# Shaping a minibinder against a FeoA-like domain

The target is a ferrous iron transporter FeoA-like domain-containing protein from Bacillota, and the sequence used here may be just one domain of it.

Target sequence: MVKCLDQVTIGKKGTIEAIQTDHVTKERLESLGLIKGVEIEVVRKSPLGSPKIFRCLNTLVALRNDISRQIQVEVANE

The binder is an 83-residue miniprotein.

Starting sequence: GPEFLEIVRQPIPNGNSMTLLYDPDKNRLVLAMNLPGPTTKEELIEAHEKIMEKAEAAMKEKGVKNIEERLKELEEMKKALKQ

The site on the target comprises a helix carrying Arg28 and Leu32, a strand running from Thr59 to Leu63, the nearby Arg64, Asp66 and Ile67, and a stretch from Arg44 to Ile53. The starting binder pairs its third strand with the target's strand, with its N-terminal loop and second helix on neighbouring surfaces.

All structures and binding effects here are computed, and would need experiments to confirm them. Each design edits the parent sequence, the best binder up to that point, and is compared with it.

## 1. Positions 30, 32 and 77

The first design combines Val30→Ile, Ala32→Lys and Met77→Phe. Predicted verdict: a large gain.

In the third strand, Val30 touches target Leu63, while the larger Ile30 also reaches target Leu32 and Ile67. Ala32 only grazes the target, whereas Lys32 lies against its Thr59. In the second helix, Phe77 keeps methionine's partners, target Pro51 and Ala62. Fuller packing along the strand may help, but no edit can take the credit alone. This design becomes the parent sequence.

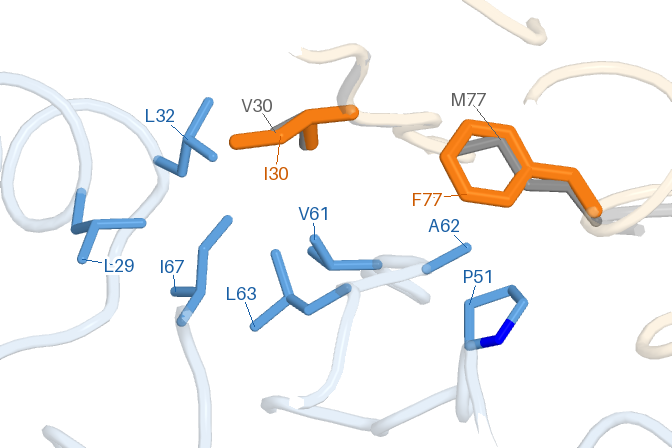
Val30→Ile and Met77→Phe near target Leu32, Pro51, Ala62, Leu63 and Ile67, with old side chains gray, new ones orange and target residues blue. Only one of the repeated predictions is pictured each time, with dashes for its possible hydrogen bonds; only those that persist from model to model count as bonds in the text.

## 2. Positions 3, 4 and 41

If you make Glu3→Asp, Phe4→Leu and Lys41→Gln, predicted binding falls sharply.

Phe4, in the N-terminal loop, covers target Arg28, Leu29 and Leu32; the smaller leucine misses Leu29. Asp3 loses the hydrogen bond to the backbone at target Arg28 or through its own backbone that Glu3 makes with that residue. Gln41 removes a positive charge near target Arg44, but any relief seems outweighed by the loosened loop.

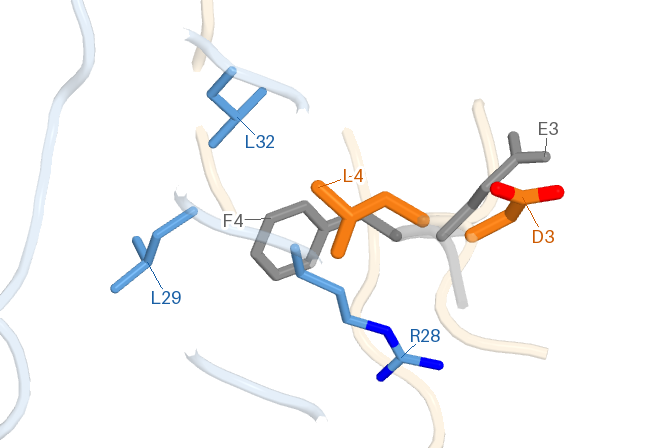
Phe4→Leu and Glu3→Asp beside target Arg28, Leu29 and Leu32.

## 3. Position 2

The Pro2→Leu variant is modelled as a weaker binder.

Both residues rest on target Val24 and Glu27, but only proline also reaches target Arg28. Its ring restricts the backbone as well, so leucine may leave this loop less ordered.

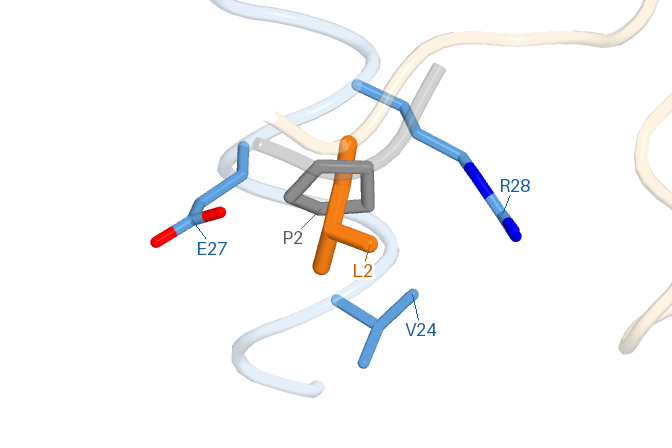
Pro2→Leu beside target Val24, Glu27 and Arg28.

## 4. Position 30

Predicted affinity for the Ile30→Val variant stays about the same.

Valine keeps target Leu63 and gives up target Leu32 and Ile67. Isoleucine's extra reach therefore seems to matter little, and either branched hydrophobic residue serves. The parent sequence keeps Ile30.

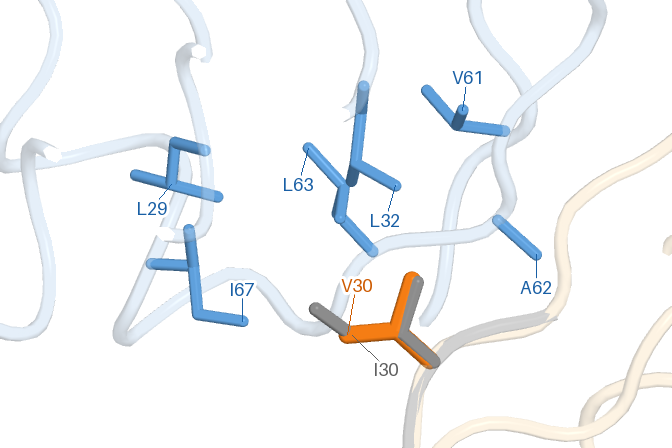
Ile30→Val near target Leu32, Leu63 and Ile67.

## 5. Positions 70, 73 and 81

Arg70→Gln, Glu73→Asp and Leu81→Ile are assessed together. Predicted verdict: a loss.

All lie in the second helix. Gln70 removes a like charge near target Arg64 but finds no lasting contact. Asp73 keeps the salt bridge to that arginine without glutamate's packing against it, and Ile81 preserves leucine's contacts with target Arg44 and Ile53. The shorter acid may contribute, as may the poorer fit of aspartate and isoleucine in helices.

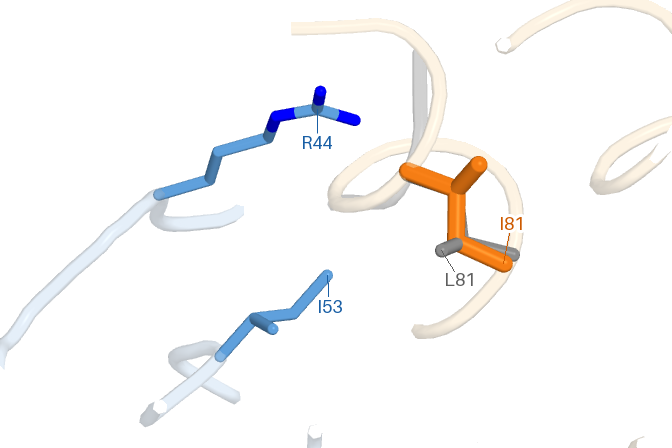
Leu81→Ile beside target Arg44 and Ile53.

## 6. Positions 77, 79 and 81

With Phe77→Tyr, Lys79→Arg and Leu81→Met, computed binding goes down steeply.

Tyr77 still meets target Pro51 and Ala62, but brings a hydroxyl to a nonpolar surface. Arg79, like lysine, only brushes target Pro47. Met81 stays on target Ile53 but loses a backbone hydrogen bond with target Arg44. A poorly accommodated hydroxyl is one possible cause.

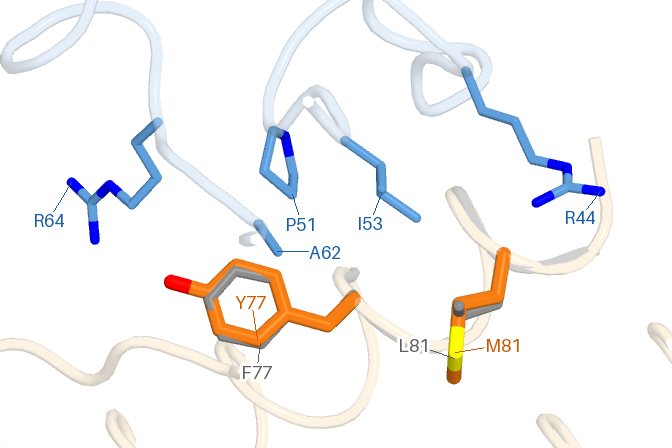
Phe77→Tyr and Leu81→Met near target Arg44, Pro51, Ile53 and Ala62.

## 7. Positions 3, 26 and 81

The variant with Glu3→Ser, Lys26→Tyr and Leu81→Arg behaves in the model as a badly compromised binder.

Ser3 retains the backbone hydrogen bond with target Arg28. Tyr26, in a loop, trades a salt bridge with target Asp22 for a hydrogen bond and packing. Arg81 loses the bond with target Arg44 and puts a charged side chain against hydrophobic target Ile53. Either of these last two edits could be costly.

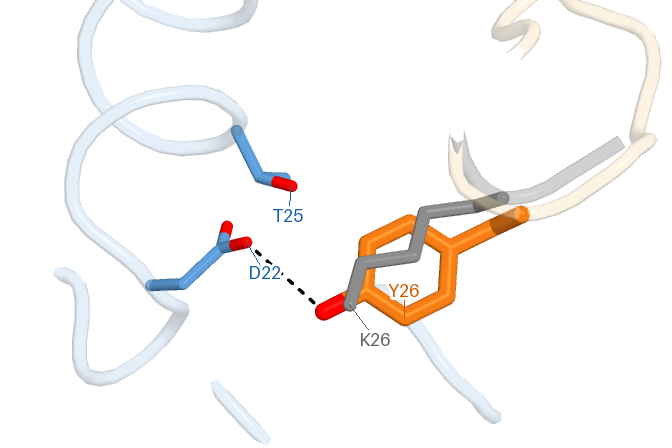
Lys26→Tyr beside target Asp22 and Thr25.

## 8. Position 77

Predicted affinity for the Phe77→Met variant goes up.

The restored methionine touches the same target Pro51 and Ala62, while binder Glu76 gains packing on target Ser46 and Leu48, and binder Lys79 on target Pro47. A slim, flexible chain probably lets the helix settle closer than a ring does. Together with design 4, this points to Lys32 as the likeliest source of the first gain, although it is never tested alone. Met77 is carried forward.

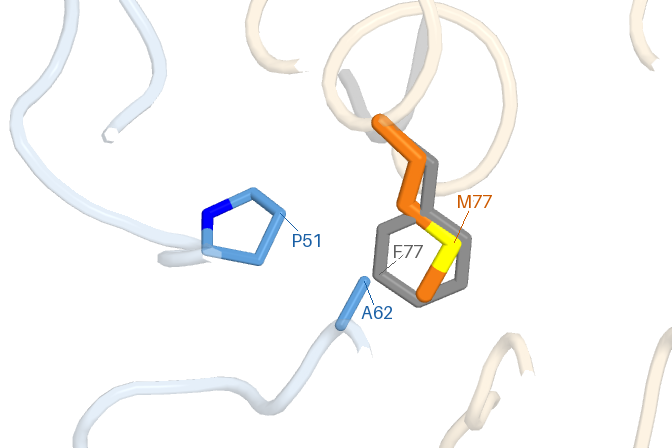
Phe77→Met against target Pro51 and Ala62.

## 9. Positions 41 and 44

Lys41→Arg and Leu44→Pro both alter the first helix. Predicted verdict: a loss.

Arg41 presses against target Arg44, keeping like charges together. Pro44 gives up leucine's faint contact with target Leu60. Proline also cannot donate a backbone hydrogen bond, so it may distort the helix.

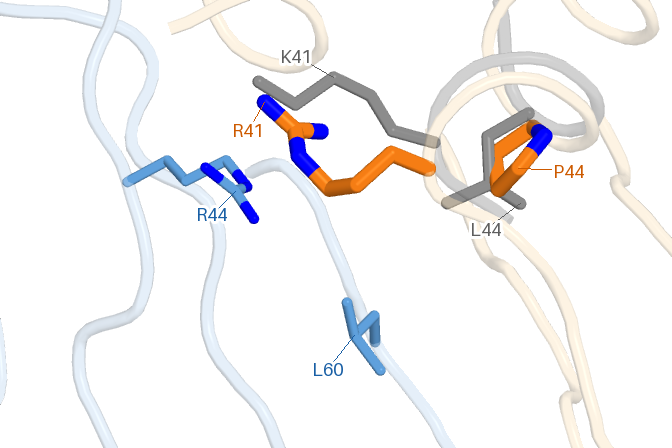
Lys41→Arg and Leu44→Pro near target Arg44 and Leu60.

## 10. Positions 1, 26 and 32

Make Gly1→Ala, Lys26→Arg and Lys32→Ser, and binding is expected to drop heavily.

Ala1 has no lasting contact, where glycine grazes target Glu27. Arg26 keeps the salt bridge to target Asp22 and adds contacts with target Thr25 and Ile67. Ser32, however, is too short to replace lysine's packing on target Thr59 and Val61, and binder Glu73 loses its salt bridge to target Arg64. The result is consistent with a preference for length at position 32.

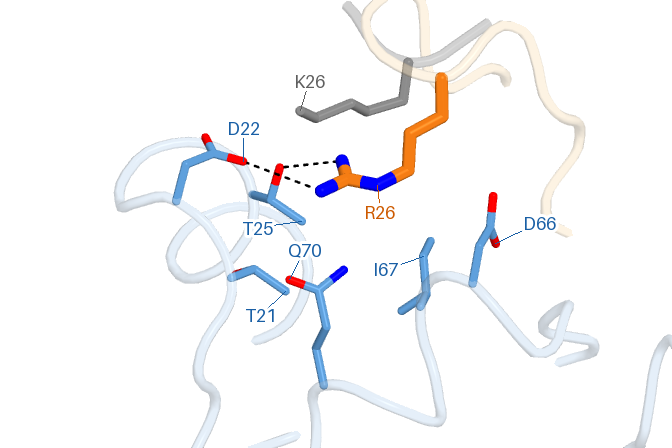
Lys26→Arg near target Asp22, Thr25 and Ile67.

## 11. Positions 31, 76 and 83

The variant with Leu31→Lys, Glu76→Thr and Gln83→Leu is predicted to be a far poorer binder.

No reliable bound arrangement emerges. In the parent sequence, Leu31 pairs its backbone with target Ala62, Glu76 hydrogen-bonds to target Ser46, and Gln83 rests on target Arg44 and Pro47. A charge at position 31 might unsettle the pairing strand, but the cause cannot be traced.

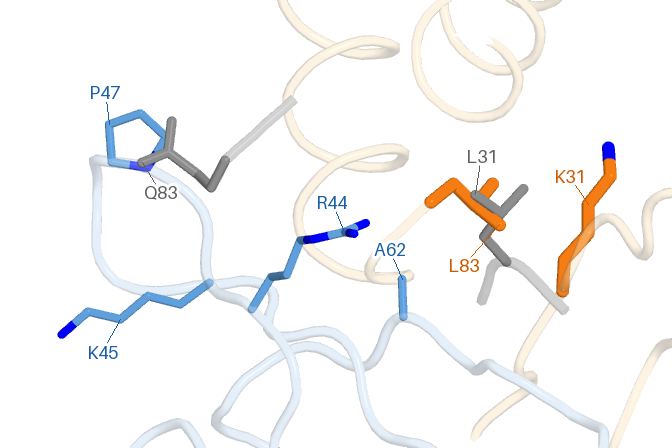
Leu31→Lys and Gln83→Leu, laid onto the earlier design's pose, near target Arg44, Lys45, Pro47 and Ala62.

## 12. Position 77

Predicted affinity for the Met77→Tyr variant falls a long way.

Tyrosine keeps target Pro51 and Ala62, but binder Glu76 loses packing on target Ser46 and Leu48, and binder Ala80 on target Lys45. With phenylalanine also trailing methionine, a rigid ring seems to hinder the helix's fit, and the hydroxyl may add a further penalty.

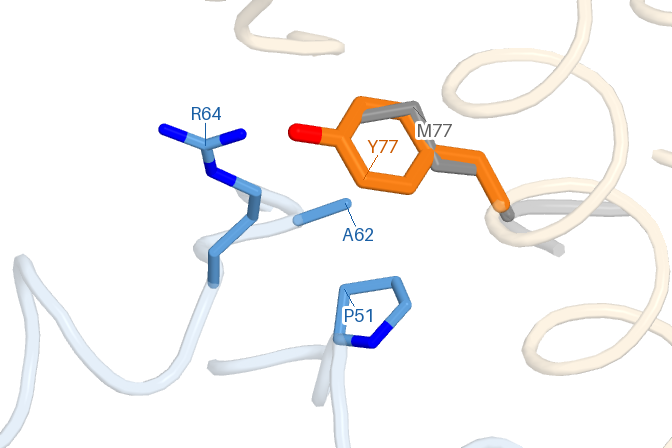
Met77→Tyr near target Pro51, Ala62 and Arg64.

## 13. Positions 4 and 31

This design pairs Phe4→Ile with Leu31→Met. Predicted verdict: a large loss.

The model cannot place the binder with confidence. Both edits preserve hydrophobicity, but one removes the ring that covers target Arg28, Leu29 and Leu32, and the other alters the residue paired with target Ala62. Shape may matter at either position.

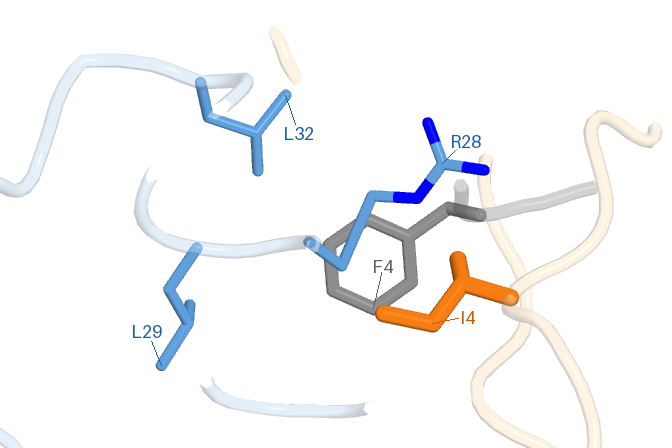
Phe4→Ile near target Arg28, Leu29 and Leu32.

## 14. Positions 4 and 83

If you make Phe4→Glu and Gln83→Lys, modelled binding weakens greatly.

Again the binder's placement is uncertain. Glutamate might attract target Arg28, but is a poor partner for the neighbouring leucines, and Lys83 puts a positive charge where glutamine meets target Arg44. Every design lacking Phe4 fares much worse, though each carries other edits too.

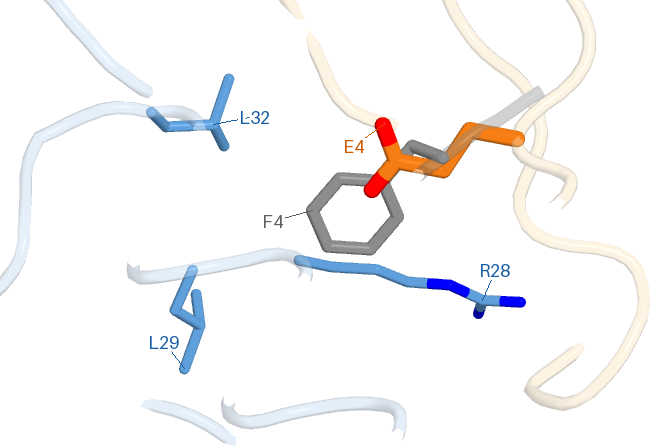
Phe4→Glu near target Arg28, Leu29 and Leu32.

## 15. Positions 24 and 27

The variant with Pro24→Glu and Asn27→Asp behaves in the model as an improved binder.

The direct contacts do not explain this. Glu24, in a loop, abandons proline's packing on target Arg28, and Asp27, in the third strand, only skims target Arg64, as asparagine does. Added negative charge may suit these arginines at a distance. The binder's N-terminus also shifts: Gly1 and Pro2 gain backbone hydrogen bonds with target Arg28 and Ser31, respectively, as Pro2 leaves target Val24 and Glu27. Both edits are carried forward.

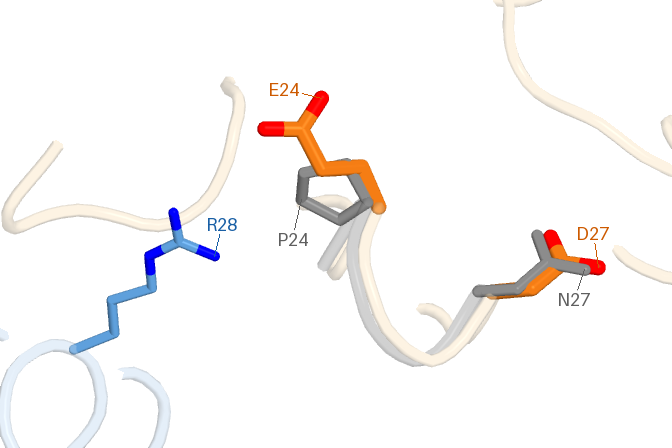
Pro24→Glu and Asn27→Asp near target Arg28.

## 16. Positions 23, 28 and 76

Predicted affinity for the variant with Asp23→Ser, Arg28→His and Glu76→Met goes down sharply.

Ser23, in the second strand, gains a hydrogen bond to target Arg28. Binder His28, in the third strand, still lies on target Arg64 and Ile67 but loses the salt bridge to target Asp66. Met76 retains glutamate's packing without its hydrogen bond to target Ser46. Packing alone appears not to replace these polar interactions.

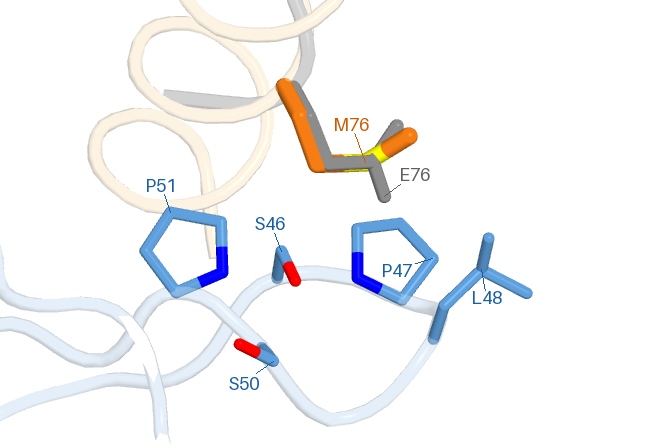
Glu76→Met beside target Ser46, Leu48 and Pro51.

## 17. Position 80

Ala80→Trp is assessed alone. Predicted verdict: a large loss.

Alanine sits against target Lys45, Ser46 and Ile53. Tryptophan leaves Lys45 and reaches target Pro51 and Ala62, while binder Glu76 loses its hydrogen bond to target Ser46 and binder Glu73 its packing on target Arg64. The bulky ring probably displaces the helix.

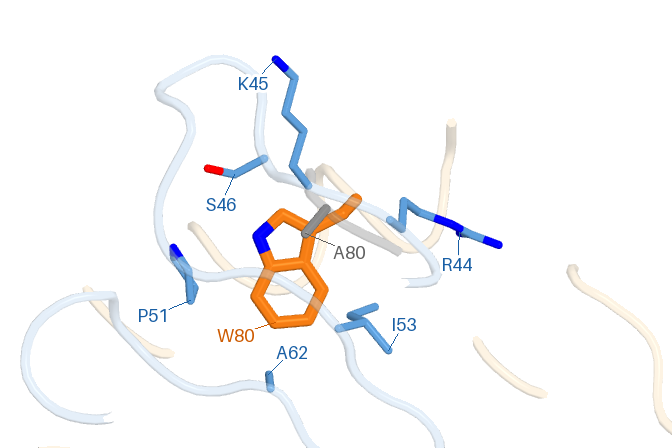
Ala80→Trp among target Lys45, Ser46, Pro51, Ile53 and Ala62.

## 18. Positions 2 and 28

With Pro2→Tyr and Arg28→Tyr, predicted binding goes down.

Tyr2 rests on target Val24 instead of forming a backbone hydrogen bond with target Ser31. Tyr28 keeps target Ile67 but loses target Arg64 and the salt bridge to target Asp66. This echoes designs 3 and 16, without separating the two edits.

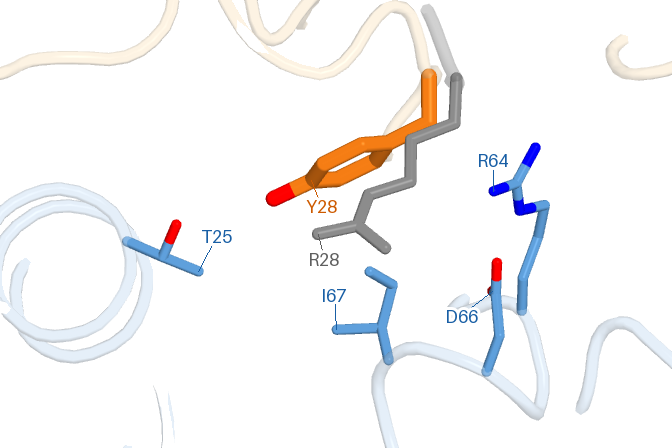
Arg28→Tyr near target Arg64, Asp66 and Ile67.

## What the target wants from a binder

Design 15 is the best overall, with a confidently modelled interface and predicted binding far better than the start. It carries Pro24→Glu, Asn27→Asp, Val30→Ile and Ala32→Lys.

Final sequence: GPEFLEIVRQPIPNGNSMTLLYDEDKDRLILKMNLPGPTTKEELIEAHEKIMEKAEAAMKEKGVKNIEERLKELEEMKKALKQ

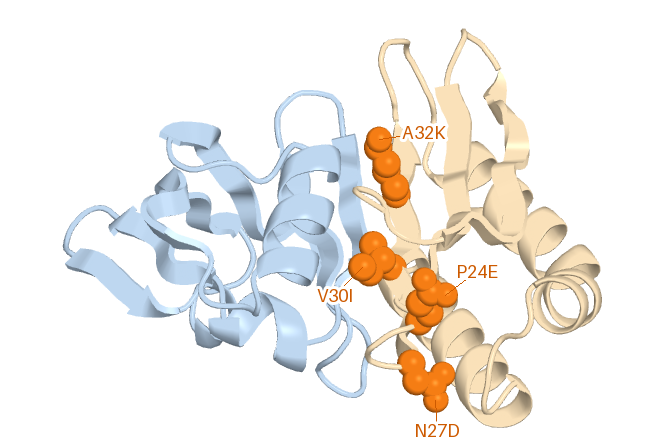
The final complex, with the target pale blue, the binder pale orange and the side chains that differ from the start as orange spheres.

The predictions favor a binder whose Leu31, Met33 and Leu35 pair through the backbone with target Ala62, Leu60 and Asn58. Position 30 accepts valine or isoleucine. Designs with several edits suggest a long side chain at 32, arginine at 28 to meet target Asp66, and acidic residues at 24 and 27. In the N-terminal loop, the predictions favor proline at 2 and, less directly, phenylalanine at 4 over the target's leucines.

In the second helix, the clearest predicted preferences are flexible methionine at 77 and small alanine at 80, with weaker evidence for glutamates at 73 and 76 and leucine at 81. The predictions argue against aromatic rings at 77 and tryptophan at 80 and, more tentatively, against charges on hydrophobic patches or giving up salt bridges and hydrogen bonds for packing alone.